# Fitting a minibinder to a DNA polymerase V subunit

How can a small protein cover a greasy surface while also satisfying the backbone hydrogen bonds of an exposed strand and the charges nearby? That is the problem posed by this site on the autoproteolytic subunit of translesion error-prone DNA polymerase V from Comamonadaceae. All structures and outcomes here come from computation, and none has been measured.

Target sequence: MYSNRLLSGLPVPVTASPTALPLAECPVRAGFPSPAEDFGSERLDLSGILIEHPHATYLLRVAGPSMREYGIDDGDLIVVDRSITARHAHIVVATVDGEFTVKFLFSAGGMVRLKAGNPTYPDIVPKENQTLEIWGVVTSCIKRFAR

Starting binder, 77 residues: SDEKEIRRIARILRRVLAFLRENGVTLPPGTRMKEPIEIDDEDEDEEDEDEEFEIEIEARYKPGGRTIIYIYVRVRN

In silico complex, binder last:
């Protein structure tokens, strides 16, 4: 899969070969700050959120700053699930004129458009003779710190 | 190459997923946030050092929208 305007390459599926987990460690510790929600009485099922459908889930590298306001920066990897039906307010990978792009899906009030998370980028509204194709829904973003 | 790096990260993600599944697929409220995760050298196609990674997972609720999960990967000293 391609997910950026500067690079090309095939997506790498996350379902490639498996194995026994190397972790003899204790249970996962996690802090889950939610700016708008309190997790006080409710558990978060991470495996169902992160990779619900491993055979339909891909890693793609983000190029450019068009989604910066969503905390998705140039060089990040996004986890994209192709089996999820895209709905309003999902962040999606879409194809427009054969190129992949990452955008916020606005689909409400009978209106559909792809919006950037960066005010310097224009919205994308499909033309009548152009197909907007949602390739997949972004479920997570991997922030890697270089060594 | 870029493709090699992406495949390495995919291996890390698969390890994280498998770990989460094996440990009951949930994080109880009040569970704290960090676990060292070593990259397993079981994949014969790659030469990886045994490095400890600190994984933090954050769920952000976007206004008017959906939760996005952010996975922070740091090399531990």

The binder's helix lays I6, I9, L13 and L17 against a largely hydrophobic target surface, and its fourth strand pairs with target residues T139 to F145. Each candidate adds substitutions to the best design so far and is compared with it.

## The paired strand and the helix face

Does R66D with Y70R make the binder bind better? No, it is predicted to bind worse. Binder R66 originally touches target A89 and H90 and hydrogen-bonds to the backbone of H88, while binder Y70 rests on target G71 and C141. The candidate cannot be placed reliably. Either reversing one charge or replacing the ring with another charge could be responsible.

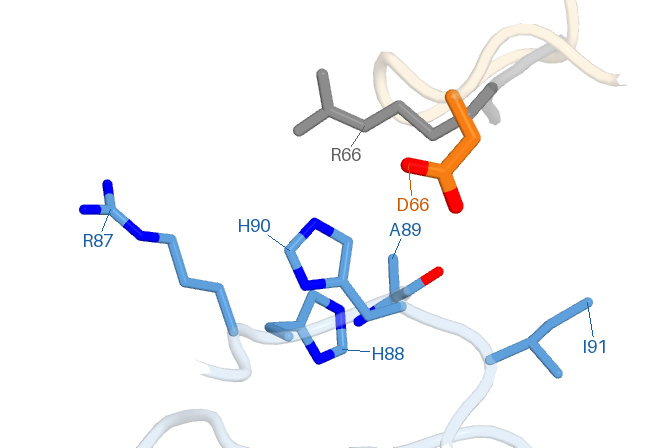
R66D near target H88, A89 and H90, with the old side chain in gray, the new one in orange and target residues in blue. Only one of the repeated predictions is pictured each time, with dashes for its possible hydrogen bonds; some don't hold up in repeat predictions, and the text doesn't count them.

How does L13K with M33Y fare? It fares worse in the prediction, with no dependable binding arrangement. Binder L13 sits among target I51, L59, V79 and I142, whereas M33 has no steady target contact. Burying a lysine's charge among those hydrocarbons is a likely cost, though M33Y may contribute.

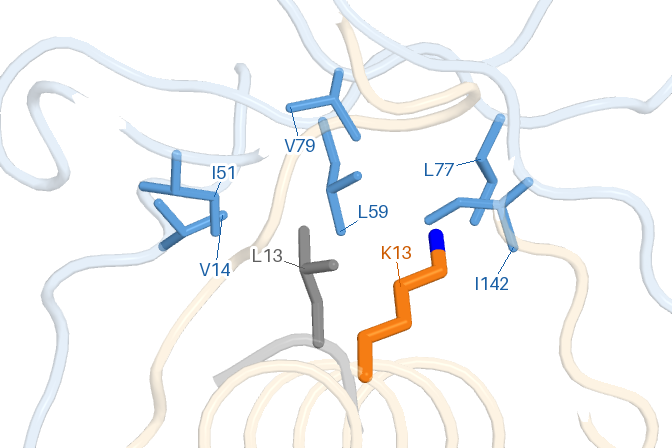
L13K laid onto the earlier design's pose, among target I51, L59, V79 and I142.

Does L13Q with R15W bind more tightly or more loosely? More loosely, according to the model, and its placement is uncertain. Binder R15 has no lasting target contact to lose, so suspicion again falls on position 13. Glutamine is neutral, but its amide would probably lack hydrogen-bond partners in that oily patch.

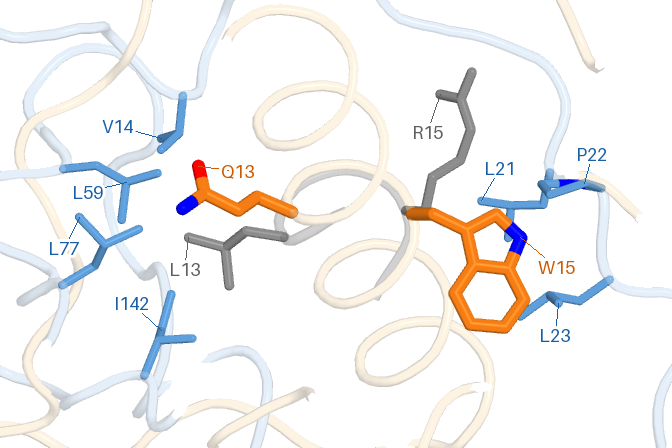
L13Q and R15W overlaid on the earlier pose, with target L21, L23, L59 and I142.

Does a candidate with E58D, I68Q and V75M hold the target more tightly? No, less tightly in the prediction, which leaves its contacts unresolved. Binder I68 lies against target I91 and S140, V75 meets target R147, and E58 has no steady partner. Making position 68 polar may spoil its packing, but the three effects cannot be separated.

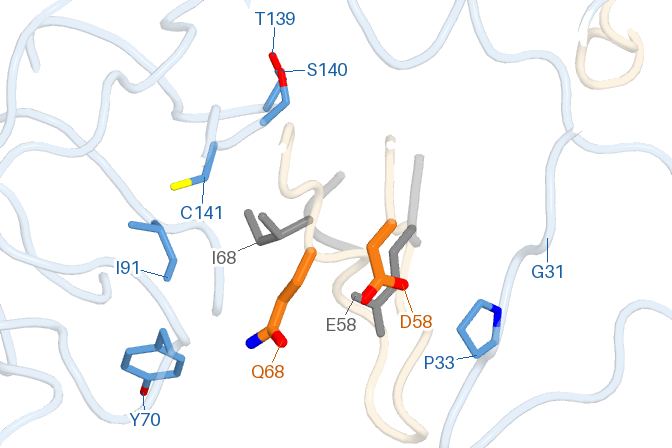
I68Q and E58D overlaid on the earlier pose, with target G31, P33, I91 and S140.

## The loop, the strands and their neighbors

Is P28W with K34Q expected to increase affinity? No, a decrease is expected, and no convincing complex emerges. Binder P28 touches target R43, just after V25 and L27 make backbone hydrogen bonds to the target. Proline may hold this loop in shape. K34 makes no regular contact, but an indirect effect remains possible.

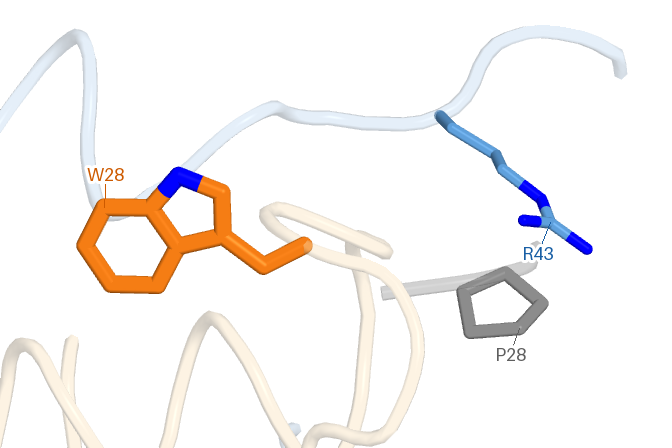
P28W laid onto the earlier pose beside target R43.

Does R66V with Y70M improve binding? No, predicted binding stays about the same. Valine still touches target A89 and H90, and methionine covers target G71, C141 and K143, although both positions lose their hydrogen bonds. The binder shifts and sheds other contacts, including E51's salt bridge to target R147. Nonpolar packing may be an adequate replacement in this pairing.

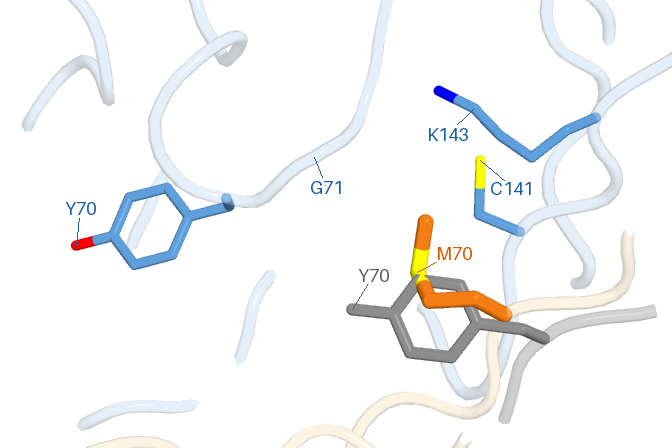
Binder Y70M beside the target's Y70, G71, C141 and K143.

How does the combination of I57N, R66S and Y70S compare? It is predicted to fare worse, without a trustworthy pose. Binder I57 normally touches target L46, and positions 66 and 70 cover the patches around target H90 and C141. Small polar replacements plausibly give up too much packing.

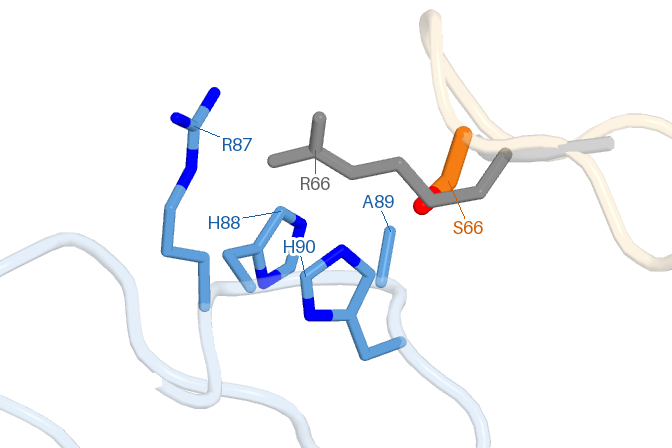
R66S beside target R87, H88, A89 and H90.

Is binding tighter or looser with L13I, L20I and Y70W? Neither, as the computed binding is about equal. In a shifted pose, I13 keeps target L59 and I142 but loses I51 and V79, and I20 keeps target L46 while trading L50 for S47. W70 hydrogen-bonds to the backbone of target G71 and touches C141 and K143. These positions seem to tolerate new shapes that remain hydrophobic.

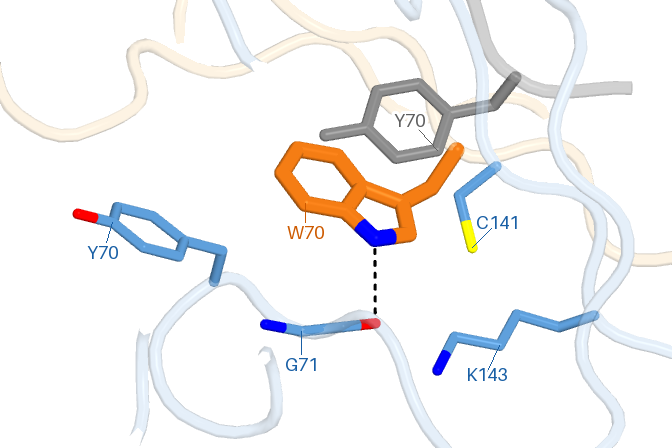
Binder Y70W with the target's Y70, G71, C141 and K143.

## The helix and residues outside the contact surface

Do R14A, T31Y and I37A tighten the binder's grip? No, the predicted grip is weaker and its geometry unclear. Of the original residues, only R14 steadily meets the target, touching V14 and hydrogen-bonding to the backbone of A16. Alanine's side chain cannot make such a bond, while the other substitutions might disturb the binder's own fold.

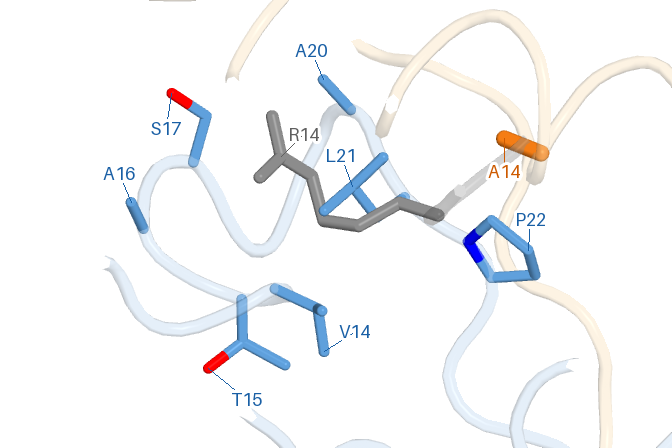
R14A near target V14, T15 and A16.

Should I6W with M33S raise affinity? No, a drop is expected, and the model finds no reliable fit. Binder I6 nestles against target V12, L59 and L77, where tryptophan may be too bulky. M33 has no steady target contact, but its replacement could also matter.

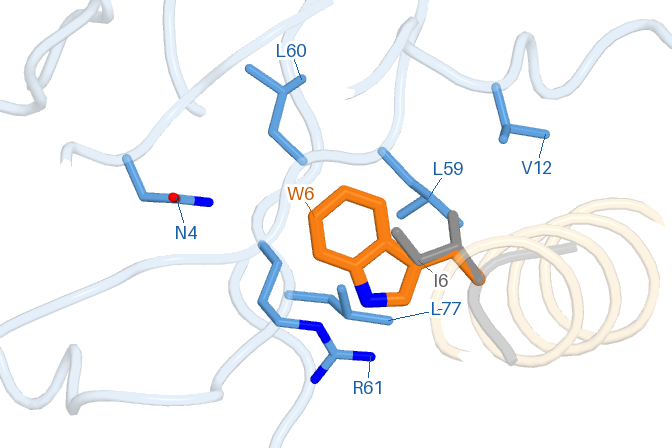
I6W overlaid on the earlier pose, near target V12, L59, R61 and L77.

Does M33P with K34V help binding? No, this candidate is modelled to bind worse, with no well-defined placement. Neither original residue consistently touches the target, so contacts do not explain the result. Proline might distort the binder's loop. The starting sequence remains the best design so far.

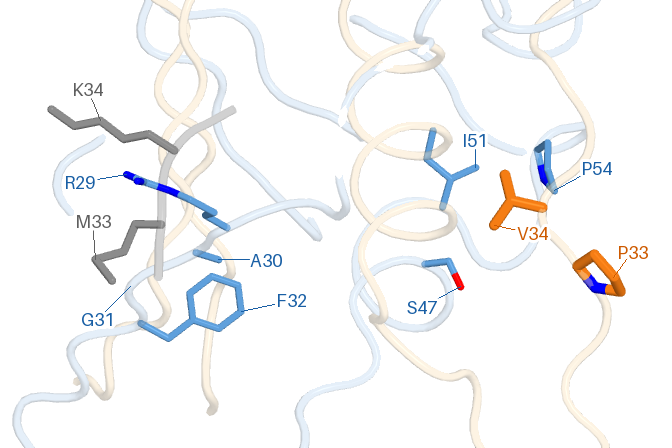
M33P and K34V laid onto the earlier pose, with target R29, F32, S47 and I51.

## Packing around the paired strand

How does a candidate carrying R14Q, E22K and I69L fare? It fares better in the prediction, and all three substitutions are carried forward. L69 preserves the backbone bonds to target T139 and C141 and adds L46 to its packing against I49, L50 and S140. Q14 hydrogen-bonds to the backbone of target V14 instead of A16, and position 22 stays out of steady contact.

The binder also shifts, bringing V25 against target L46 while losing contacts with target D45 and R147. Leucine may fit the hydrophobic patch better, but the gain belongs to the set.

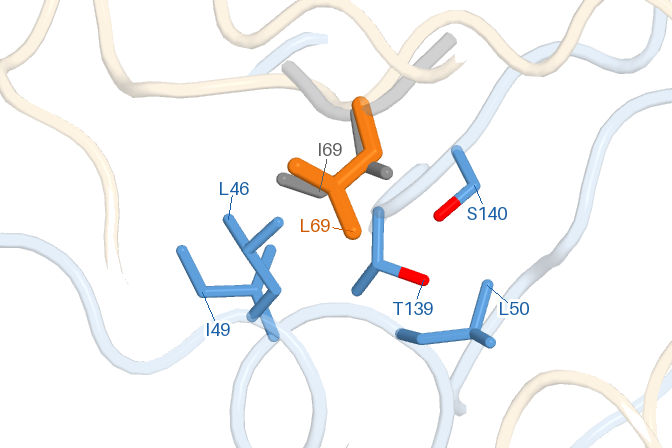
I69L among target L46, I49, L50, T139 and S140.

Do I6F, K62R and I68D make binding tighter or looser? Far looser, by prediction, and no credible pose is found. Aspartate puts a charge where I68 meets target I91 and S140, and phenylalanine may crowd the space by target V12, L59 and L77. K62 only grazes target Y70, so it has little contact to lose.

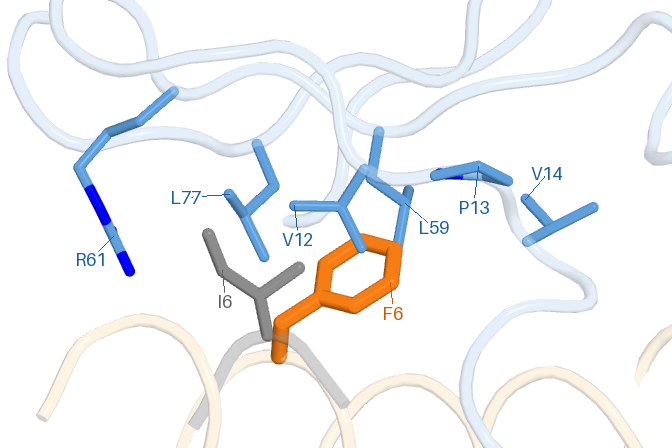
I6F overlaid on the earlier pose, beside target V12, L59 and L77.

Does N23L with R66V bind more tightly than the best design so far? No, it is computed to bind less tightly. Position 23 has no steady contact before or after. V66 keeps target A89 and H90 but loses the hydrogen bond to H88, and binder V25 stops packing against target L46. Since R66V was tolerated alongside Y70M, its effect may depend on context, or N23L may be responsible.

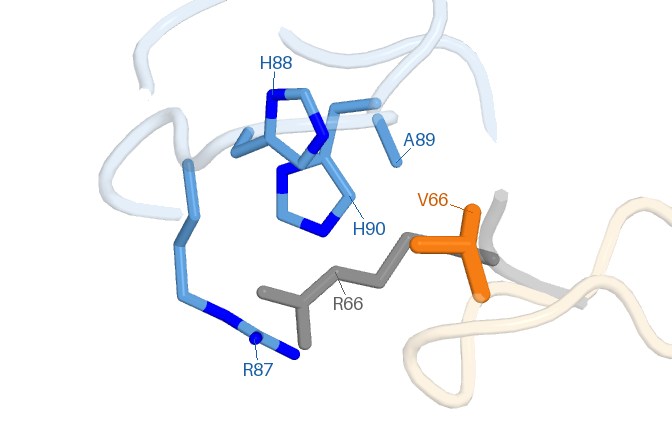
R66V next to target R87, H88, A89 and H90.

Is R15K with K62L expected to increase affinity? Yes, a large increase is expected, and both substitutions are kept. Where lysine only brushed target Y70, L62 settles against target I91. Position 15 still lacks a steady contact, but binder Q14, P63 and I68 gain contacts with target L23, Y70 and T139, respectively. Extending the hydrophobic surface toward I91 is a plausible explanation, although K62L is not tested alone.

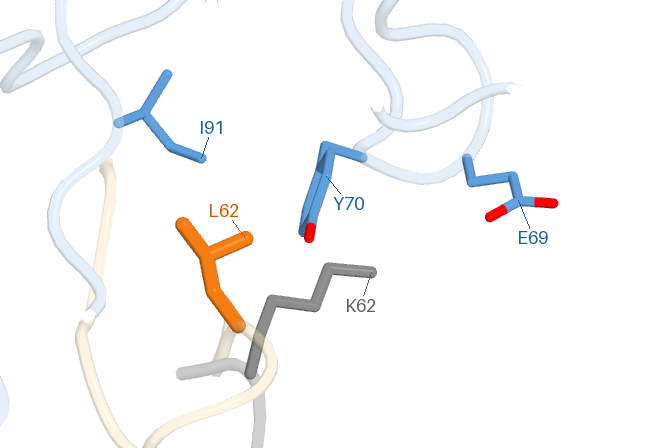
K62L with target E69, Y70 and I91.

## Side-chain size along the helix and strand

Does A10M with E44K make the binder bind better? No, predicted binding falls. A10 only skims target V14 and L59, whereas methionine presses on both and on V12. However, the pose shifts, and binder I6 loses target L59 and L77. Position 44 has no steady contact either way. The larger side chain may win its contacts at a neighbor's expense.

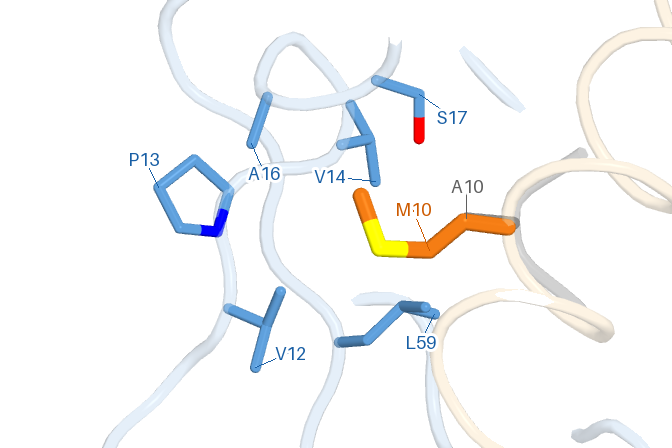
A10M near target V12, V14 and L59.

How does T67P with I68F compare with the best design so far? It is predicted to fare better, and both substitutions are carried forward. P67 retains target L44 and adds I49. F68 gives up target I91, keeps T139 and S140, and reaches V138 and C141. Among other changes, binder Y61 gains a hydrogen bond to target E42, while L69 loses target L46. Broader nonpolar coverage along the strand may explain the pair's advantage.

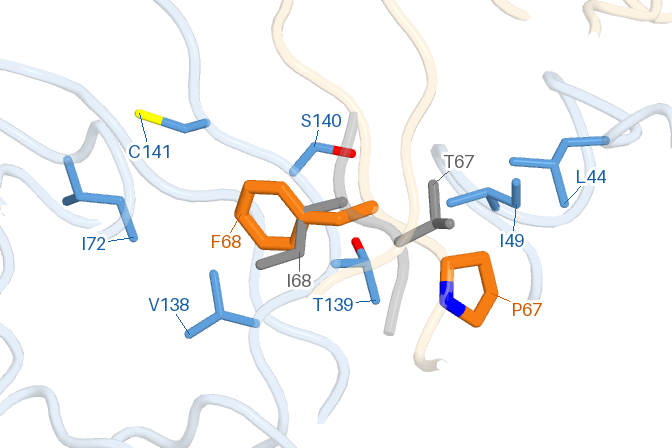
I68F and T67P with target L44, I49, V138, T139, S140 and C141.

Does R66A with V73I bind more tightly or more loosely? Neither, as it is predicted to bind about as well, and it is not adopted. A66 loses target H88 and A89 and scarcely reaches H90. I73 keeps the backbone bonds to target K143 and F145 and adds packing against I142. The effects may cancel, or both may be small.

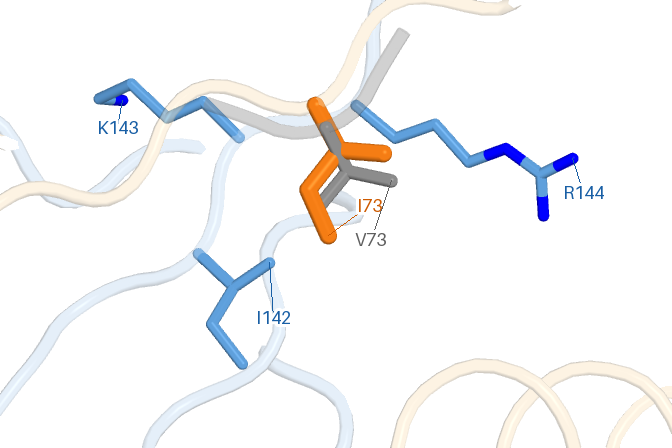
V73I beside target I142, K143 and R144.

## The whole interface

The best design overall carries R14Q, R15K, E22K, K62L, T67P, I68F and I69L. It is predicted to bind far better than the start, and its interface is modelled with confidence.

Final sequence: SDEKEIRRIARILQKVLAFLRKNGVTLPPGTRMKEPIEIDDEDEDEEDEDEEFEIEIEARYLPGGRPFLYIYVRVRN

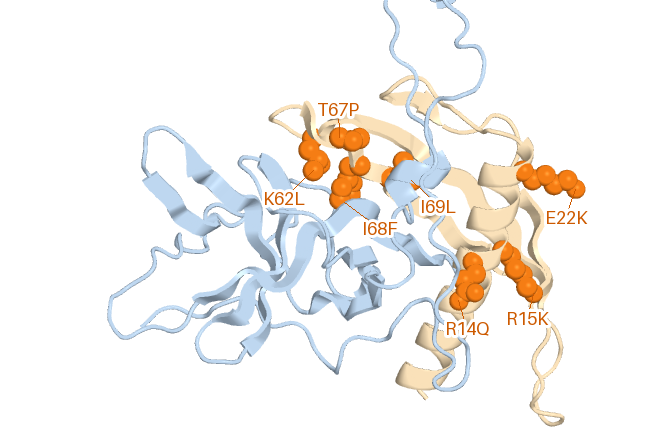
The final complex, with the target pale blue, the binder pale orange and side chains that differ from the start as orange spheres.

The predictions favor a binder strand whose residues 69, 71 and 73 pair with the backbone of target T139, C141, K143 and F145. Around it they favor nonpolar side chains: leucine at 62 against target I91, proline at 67 against L44 and I49, phenylalanine at 68 along V138 to C141, and leucine at 69 against I49 and L50. Binder position 70 accommodates tyrosine, methionine or tryptophan, while arginine at 66 is replaceable in some combinations.

On the helix, the favored design keeps aliphatic residues at 6, 9 and 13 around target L59, a small residue at 10 and a hydrogen-bonding one at 14. Binder D2 and E5 form salt bridges with target R61, and the loop bonds to the backbone of target L44 and L46.

The predictions disfavor candidates with polar or charged residues at binder positions 13, 57 or 68, serine or arginine at 70, extra bulk at 6 or 10, or replacements for P28 or M33. Because every substitution was tried in company, these preferences are inferences from combinations.